Target, beta-lactamase-like protein 2 homolog from Myxobolidae (annotation predicted; possibly a single domain): MFPEIPAVCKLGKSVIRILGCNPGIATLQGTNTYILGTGKERLLVDTGDGKSDAYIRHLRSTVNSENFTISKILITHWHFDHTGGINRVLNLFNNKISIHKFPEPLIDKQYEFNFLPLKHNEIFNIEGCGDIRILHTAGHSNDEIAIEIMDEKIIICGDTILGHGTTVTFRMVIFCRSL

Starting design, a 65-residue minibinder: SDKEIRKQIKERVKKALRLLNLIDESDDDLDMDINLISEYKNKQEYQVTVIYNGQLIEALVDVIQ

Here is the predicted structure of the unmutated complex.
């Protein structure tokens, strides 16, 4: 018997993973979201599909227990199970939140949000996380990114990696260290 | 099957490491340790460990069926 996958867990020192808890067979705990940083303003990677009250409760509880706000949302690609929760996340906070995405102009026009464009190798500095680097990793979709957390040598890979032609989805986070 | 899933994990991790320039594209002979560490309904989580050129590379891989 293996332990249950936790809805909220820490990955290293500066990353909190919150499972999206999306409805549906393939997505019950399928999508991952991540909070980057340890300061008062942190960055959220993806938002789930917007249909999970459980996800919003976990996000709110995490925010309250560590007393922070979200200043930026990074969207790893356009699919609904990553973008669908944007409005619900915005409604949790009183502060201005910028939303960032690698451009897919024809698809991006269909959204009500004003996405700020991400660029390959763009650097953000996040308190307590250090520099993060955006890697354009087109494959699953043309706009998909991976995120390198440079100081901790953690790489958050979106859905890009490798599920073409199957009903099986693979998602991974990569950790590197010198021996 | 479990054997097939582990084979797919191996191939997908290798492709990811190459895409991210963490290993040389010509290196096919990677020794991967693949362990199932948790599961819930149709989601399994594996820990994959690779030692490559003095680097410990670990991947936390979610498999969703």
């Amino acid at each position: 018997m293996f332990p249950e996958i936790p809805a909220v867990c820490k990955l290293g020192k500066s990353v909190i993973r919150i499972l999206g808890c999306n409805p549906g067979i393939a997505t019950l705990q399928g999508t991952n979201t991540y909070i980057l940083g340890t300061g008062k303003e942190r960055l959220l990677v993806d938002t789930g599909d917007g249909k999970s009250d459980a996800y919003i409760r976990h996000l709110r509880s995490t925010v309250n227990s560590e007393n922070f706000t979200i200043s930026k949302i990074l969207i790893t690609h356009w699919h609904f199970d990553h973008t669908g929760g944007i409005n619900r996340v915005l409604n949790l906070f009183n502060n201005k939140i910028s939303i960032h995405k690698f451009p897919e102009p024809l698809i991006d026009k269909q959204y009500e949000f004003n996405f700020l464009p991400l660029k390959h190798n763009e650097i953000f500095n996040i308190e307590g996380c250090g520099d993060i680097r955006i890697l354009h990793t087109a494959g699953h979709s043309n706009d998909e990114i991976a995120i390198e957390i440079m100081d901790e040598k953690i790489i958050i890979c979106g859905d890009t990696i490798l599920g073409h032609g199957t009903t099986v989805t693979f998602r991974m986070v990569i950790f590197c260290r010198s021996l | 099957s479990d054997k097939e899933i582990r084979k797919q994990i191996k191939e997908r991790v290798k492709k990811a490491l190459r895409l991210l320039n963490l290993i040389d594209e010509s290196d096919d002979d990677l020794d991967m340790d693949i362990n199932l560490i948790s599961e819930y309904k149709n989601k399994q989580e594996y820990q994959v460990t690779v030692i490559y050129n003095g680097q410990l590379i670990e991947a936390l891989v979610d498999v969703i069926q």

The site centred on the target's C-terminal strand, Thr169 to Ser178. The binder's third strand paired with it, while the first helix lay against target Ile155, Ile161, Leu162 and neighbouring hydrophobic residues. The binder's first two strands met the target's N-terminal stretch and its loop around Gln29. All structures and outcomes here are model predictions, and none was measured. Below, residues belong to the binder unless marked as the target's.

## Candidate 1: I37V/E45Y/A59L

Glu45, in the second strand, formed a salt bridge with target Arg17; Ile37 and Ala59 only grazed the target. The predicted effect was negative. Tyr45 still packed on target Ile5 but lost the salt bridge, a plausible cost, although Leu59 reached target Ile174.

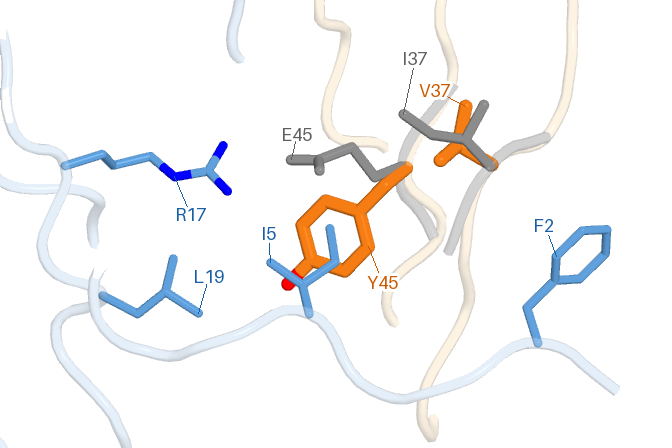
E45Y and I37V near target Phe2, Ile5 and Arg17, with old side chains gray, new ones orange and target residues blue. In every panel, a dashed line is a polar contact in that particular model; the discussion ignores those that don't recur across predictions.

## Candidate 2: A16L/E39D/K41R

Helical Ala16 touched target Ile161 and Met172, first-strand Glu39 made a backbone hydrogen bond with target Pro3, and loop residue Lys41 touched target Leu28. Together the substitutions had a negative predicted effect. Leu16 traded target Ile161 for Cys157 and Ile174, Asp39 lost the backbone bond, and Arg41 found no stable partner. Any of these could have contributed.

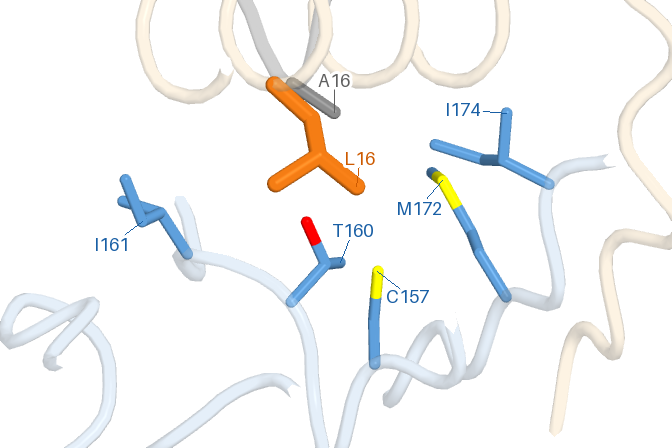
A16L among target Cys157, Ile161, Met172 and Ile174.

## Candidate 3: R12Q

Arg12, in the first helix, hydrogen-bonded to the backbone of target Leu162 and packed on that residue and target Phe170. The predicted effect was positive, making this the running best. Gln12 kept only the Phe170 contact, so the contacts did not explain the gain. A neutral side chain may be easier to accommodate on this hydrophobic surface.

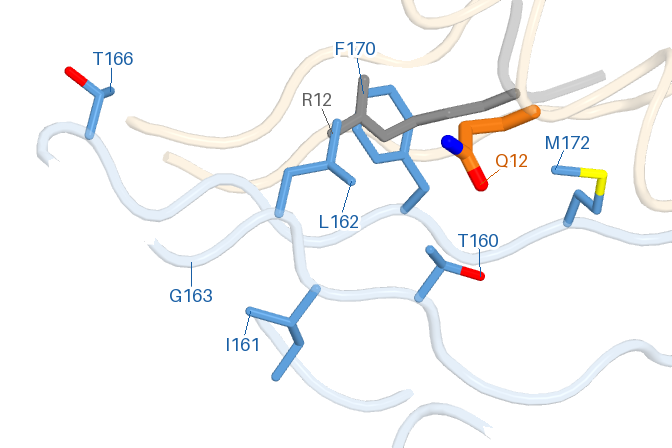
R12Q beside target Leu162, Phe170 and Met172.

## Candidate 4: K15A/L20F/N35E

In the helix, Leu20 touched target Ile155 and Lys15 had no lasting contact; nor did first-strand Asn35. This set gave a positive predicted effect and was carried forward. Phe20 spread across target Leu135, Thr137, Ala146, Ile155, Cys157 and Ile174. Ala15 packed on target Leu162, Gln12 hydrogen-bonded to the nearby target backbone, and Glu35 stayed clear. Filling a hydrophobic pocket with a ring probably helped, though no substitution was isolated.

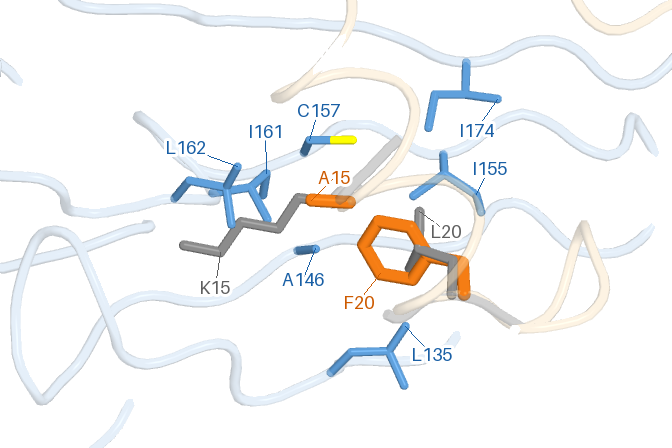
L20F and K15A with target Leu135, Ala146, Ile155, Cys157, Leu162 and Ile174.

## Candidate 5: E39Q

Glu39 packed on target Phe2 alongside its backbone bond to target Pro3. The predicted effect was neutral, and the running best stood. Gln39 preserved both interactions, suggesting that the charge mattered little.

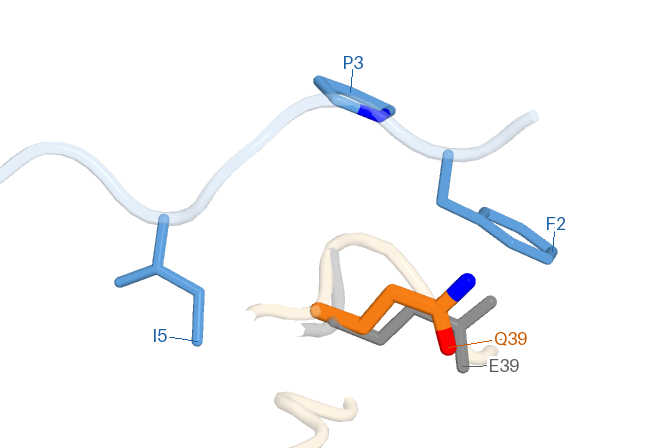
E39Q next to target Phe2, Pro3 and Ile5.

## Candidate 6: A59L

Ala59, in the third strand, just brushed target Val173 and Ile174. Leucine had essentially no predicted effect and was not kept. It packed on target Ile174, but Val13 left target Met172, perhaps offsetting the gain. This suggested that candidate 1's setback involved its other substitutions.

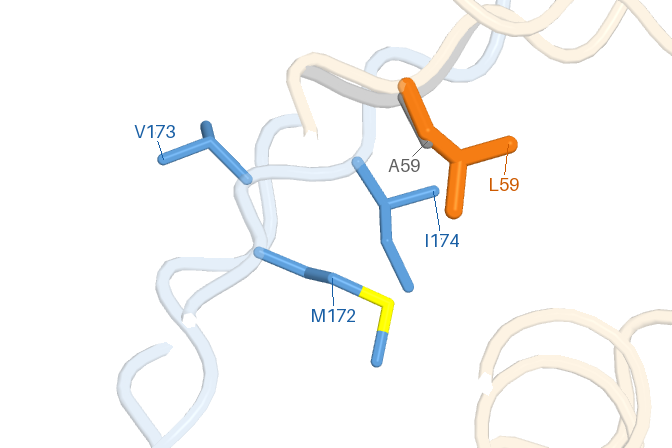
A59L facing target Met172, Val173 and Ile174.

## Candidate 7: E39I

Glu39 again began against target Phe2 and Pro3. The predicted effect was strongly negative. Ile39 held neither contact, and Leu36 also came away from target Phe2. Since glutamine was tolerated, the branched, nonpolar side chain was a likelier cause than the missing charge.

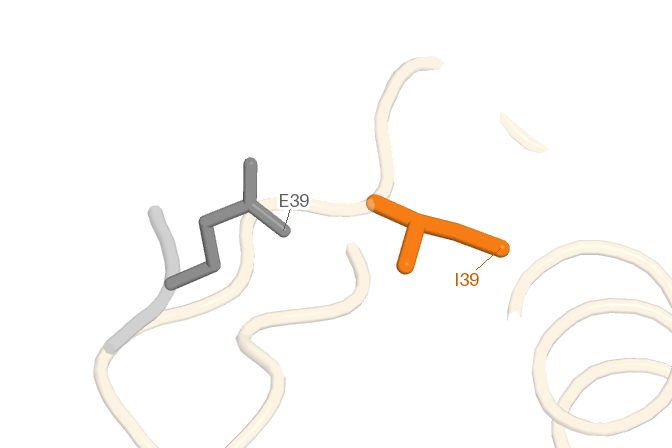
E39I, with the old binder laid onto the new pose and no target residue close enough to draw.

## Candidate 8: F20P/Y40V/D62R

Phe20 filled its pocket, Tyr40 touched target Glu4 and Pro23, and third-strand Asp62 hydrogen-bonded to target Asn32 and Arg171. A large negative effect was predicted. Pro20 gave up most of the pocket, and proline tends to distort helices. Val40 scarcely reached the target. Arg62 added hydrogen bonds but brought positive charge close to target Arg171. Each was a plausible liability.

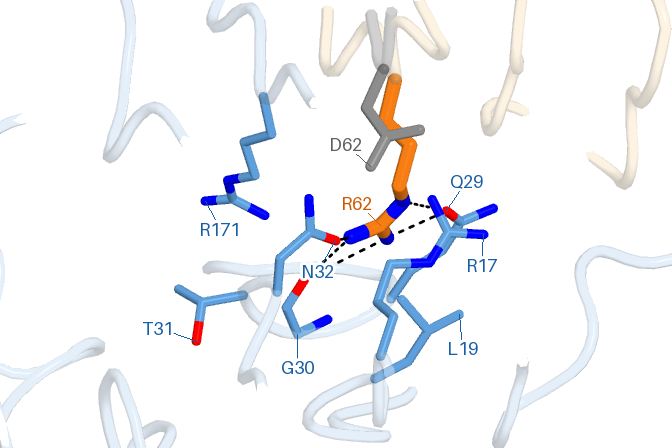
D62R among target Arg17, Gln29, Gly30, Asn32 and Arg171.

## Candidate 9: E11Q/S38P/I64V

Glu11 skimmed target Leu162, Ser38 touched target Pro3 and Ile5, and Ile64 packed on target Thr169 and Arg171. The predicted effect came out negative. Gln11 changed little, but Pro38 lost contact, and the shorter Val64 retained only its backbone bond to target Thr169. Reduced packing on the first and third strands probably contributed.

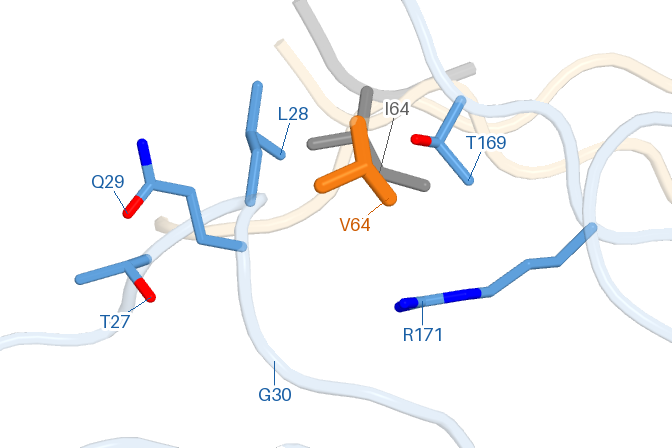
I64V near target Gln29, Thr169 and Arg171.

## Candidate 10: I37V/K43R/E58H

Ile37 was peripheral, second-strand Lys43 hydrogen-bonded to target Gly30 and Asn32, and third-strand Glu58 formed a salt bridge with target Arg177. The net predicted effect was negligible, leaving the running best unchanged. Arg43 kept those bonds but approached target Arg17 and Arg171. His58 lost its salt bridge while Asp62 gained one with target Arg17, so gains and losses may have cancelled.

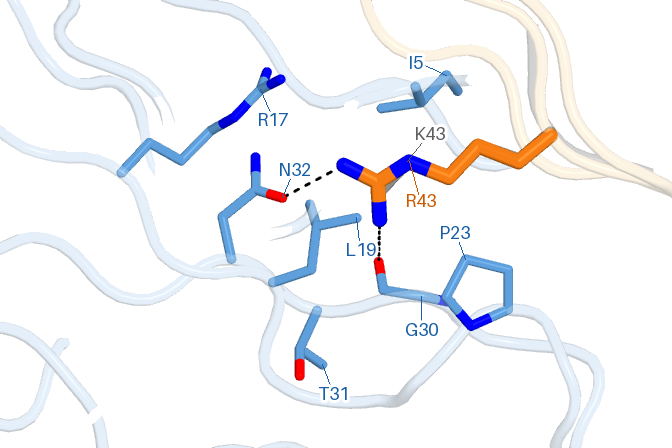
K43R near target Ile5, Arg17, Gly30 and Asn32.

## Candidate 11: F20Q/K41S/V61F

Phe20 occupied the pocket, Lys41 touched target Gly24, and third-strand Val61 packed on target Met172. The predicted effect was severely negative. The binder could not be placed reliably, so no new contacts could be read. A polar residue in the pocket or crowding by Phe61 were possible causes.

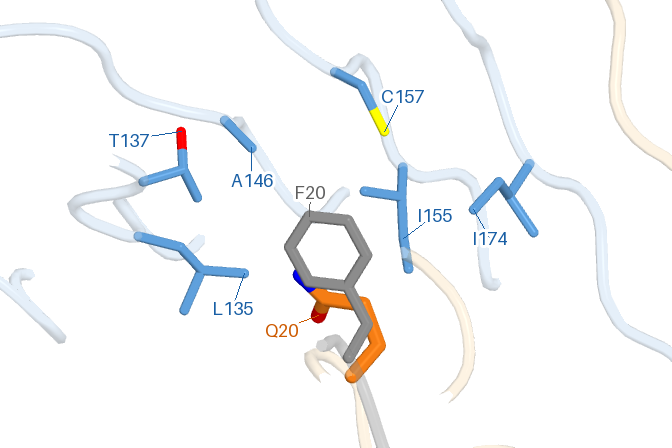
F20Q with target Leu135, Thr137, Ala146, Ile155, Cys157 and Ile174.

## Candidate 12: L17I/L22Y/E58R

Helical Leu17 touched target Ile174, loop residue Leu22 touched target Cys176, and Glu58 paired with target Arg177. These substitutions produced a sharply negative predicted effect. Ile17 kept its contact, Tyr22 hydrogen-bonded to target Glu148, and Arg58 lost the salt bridge. Val13 and Ala16 left target Met172 and Phe20 left target Thr137, suggesting that the helix had shifted.

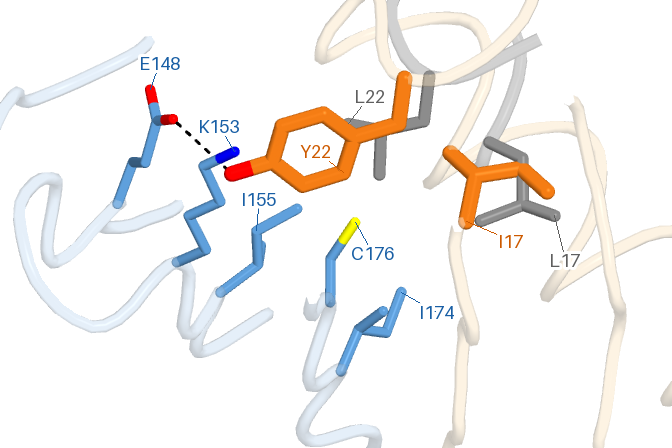
L22Y and L17I near target Glu148, Ile155, Ile174 and Cys176.

## Candidate 13: L56E/E58K/A59V

Along the third strand, Leu56 packed on target Arg177 and Leu179, Glu58 held the salt bridge to that arginine, and Ala59 made little contact. The predicted effect was positive, and this became the running best. Glu56 took over the salt bridge without losing the packing, while Lys58 kept the backbone bond to target Phe175. Val59, a good strand former, reached target Met172 and Ile174. Relocating the acid and adding packing may both have helped.

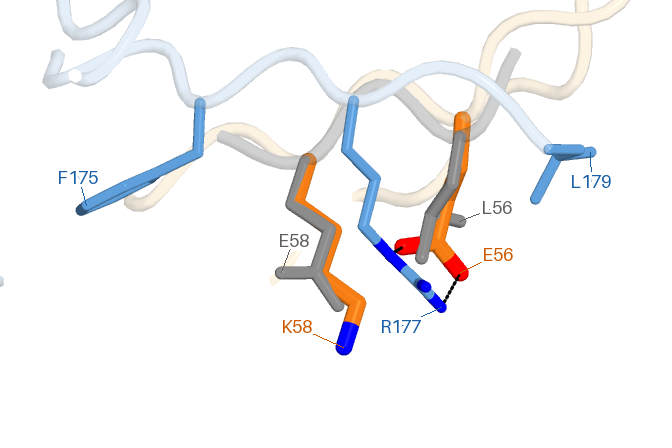
L56E and E58K along target Phe175, Arg177 and Leu179.

## Candidate 14: Q8K/A15G/K58P

In the helix, Gln8 touched target Phe170 and Ala15 touched target Ile161 and Leu162; Lys58 paired with target Phe175. A negative effect was predicted. Lys8 kept its contact, but Gly15 had none. Pro58 still paired, yet the backbone bonds from Gly54 and Glu56 to the target vanished, suggesting that proline had frayed the strand pairing.

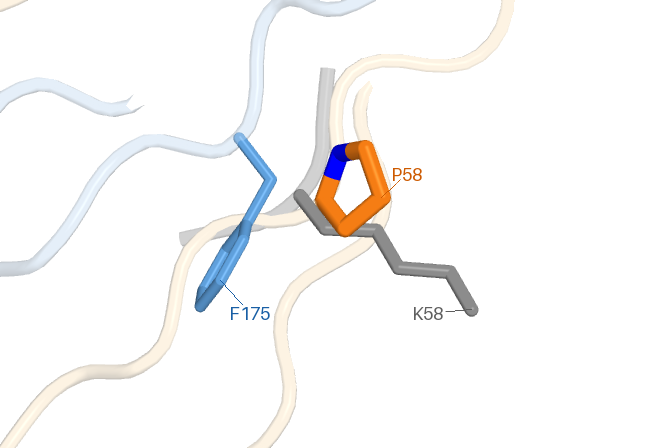
K58P beside target Phe175.

## Candidate 15: I9W/A15W/L60Y

Helical Ile9 lightly touched target Phe170, Ala15 sat against target Ile161 and Leu162, and Leu60 made a backbone bond with target Val173. The predicted effect proved heavily negative. Trp9 and Tyr60 packed on target Phe170 and Phe175, respectively, but Trp15 had no stable contact and Gln12 lost its bond to target Ile161. The bulky tryptophans may have displaced the helix.

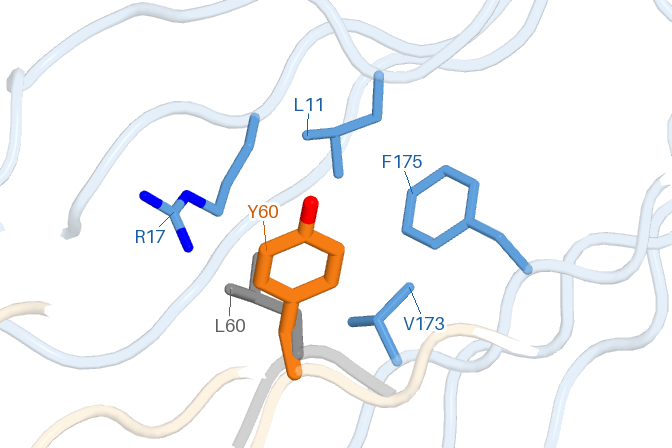
L60Y near target Leu11, Arg17, Val173 and Phe175.

## Candidate 16: E56N

Glu56 engaged target Arg177 through backbone, packing and charge, and also touched target Leu179. Asparagine had a negative predicted effect. Only the Leu179 contact survived, and neighbouring Gly54 and Ile57 let go too. The short, neutral side chain apparently anchored this end of the strand less well.

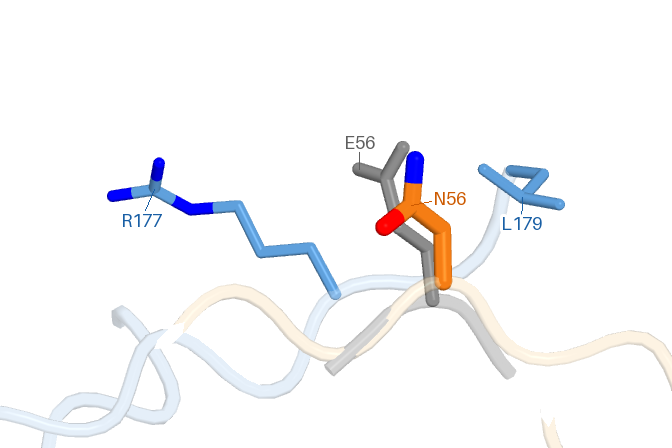
E56N beside target Arg177 and Leu179.

## Candidate 17: E39F/G54I/D62K

Glu39 held target Phe2 and Pro3, loop residue Gly54 made a backbone bond with target Leu179, and Asp62 bonded to target Asn32 and Arg171. For this combination the predicted effect was negative. Ile54 kept its bond, but Phe39 nearly lost contact and Lys62 placed a like charge near target Arg171. Both echoed earlier setbacks at those positions.

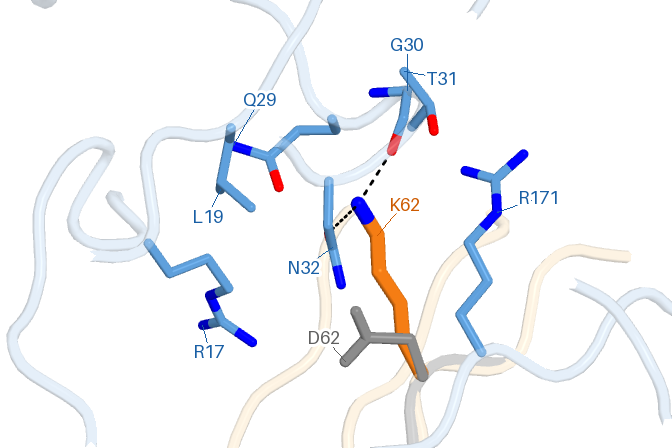
D62K among target Arg17, Gly30, Asn32 and Arg171.

## What the predictions favor

Candidate 13 was the overall best, carrying R12Q/K15A/L20F/N35E/L56E/E58K/A59V. Its modelled interface was confident, and its predicted effect relative to the start was strongly positive.

Final design: SDKEIRKQIKEQVKAALRLFNLIDESDDDLDMDIELISEYKNKQEYQVTVIYNGQEIKVLVDVIQ

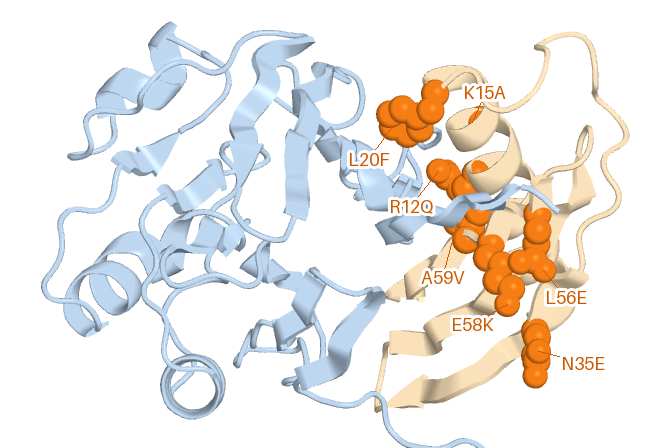
The final complex, target pale blue and binder pale orange, with side chains that differ from the start as orange spheres.

The predictions favored an unbroken strand pairing from binder position 54 to 64, with glutamate at 56 facing target Arg177 and moderate hydrophobic side chains at 59, 61 and 64. On the helix, they favored glutamine over arginine at 12, alanine at 15 and 16, and phenylalanine at 20 in the pocket around target Ile155. Glutamate or glutamine at 39 held the target's N-terminus, and glutamate at 45 complemented target Arg17.

The clearest substitutions to avoid, each tested alone, were isoleucine at 39 and asparagine at 56. Combined substitutions argued more tentatively against proline in the contacting helix or strands, a polar residue at 20, bulky rings at 9, 15, 22 or 61, and positive charge at 62 beside target Arg171.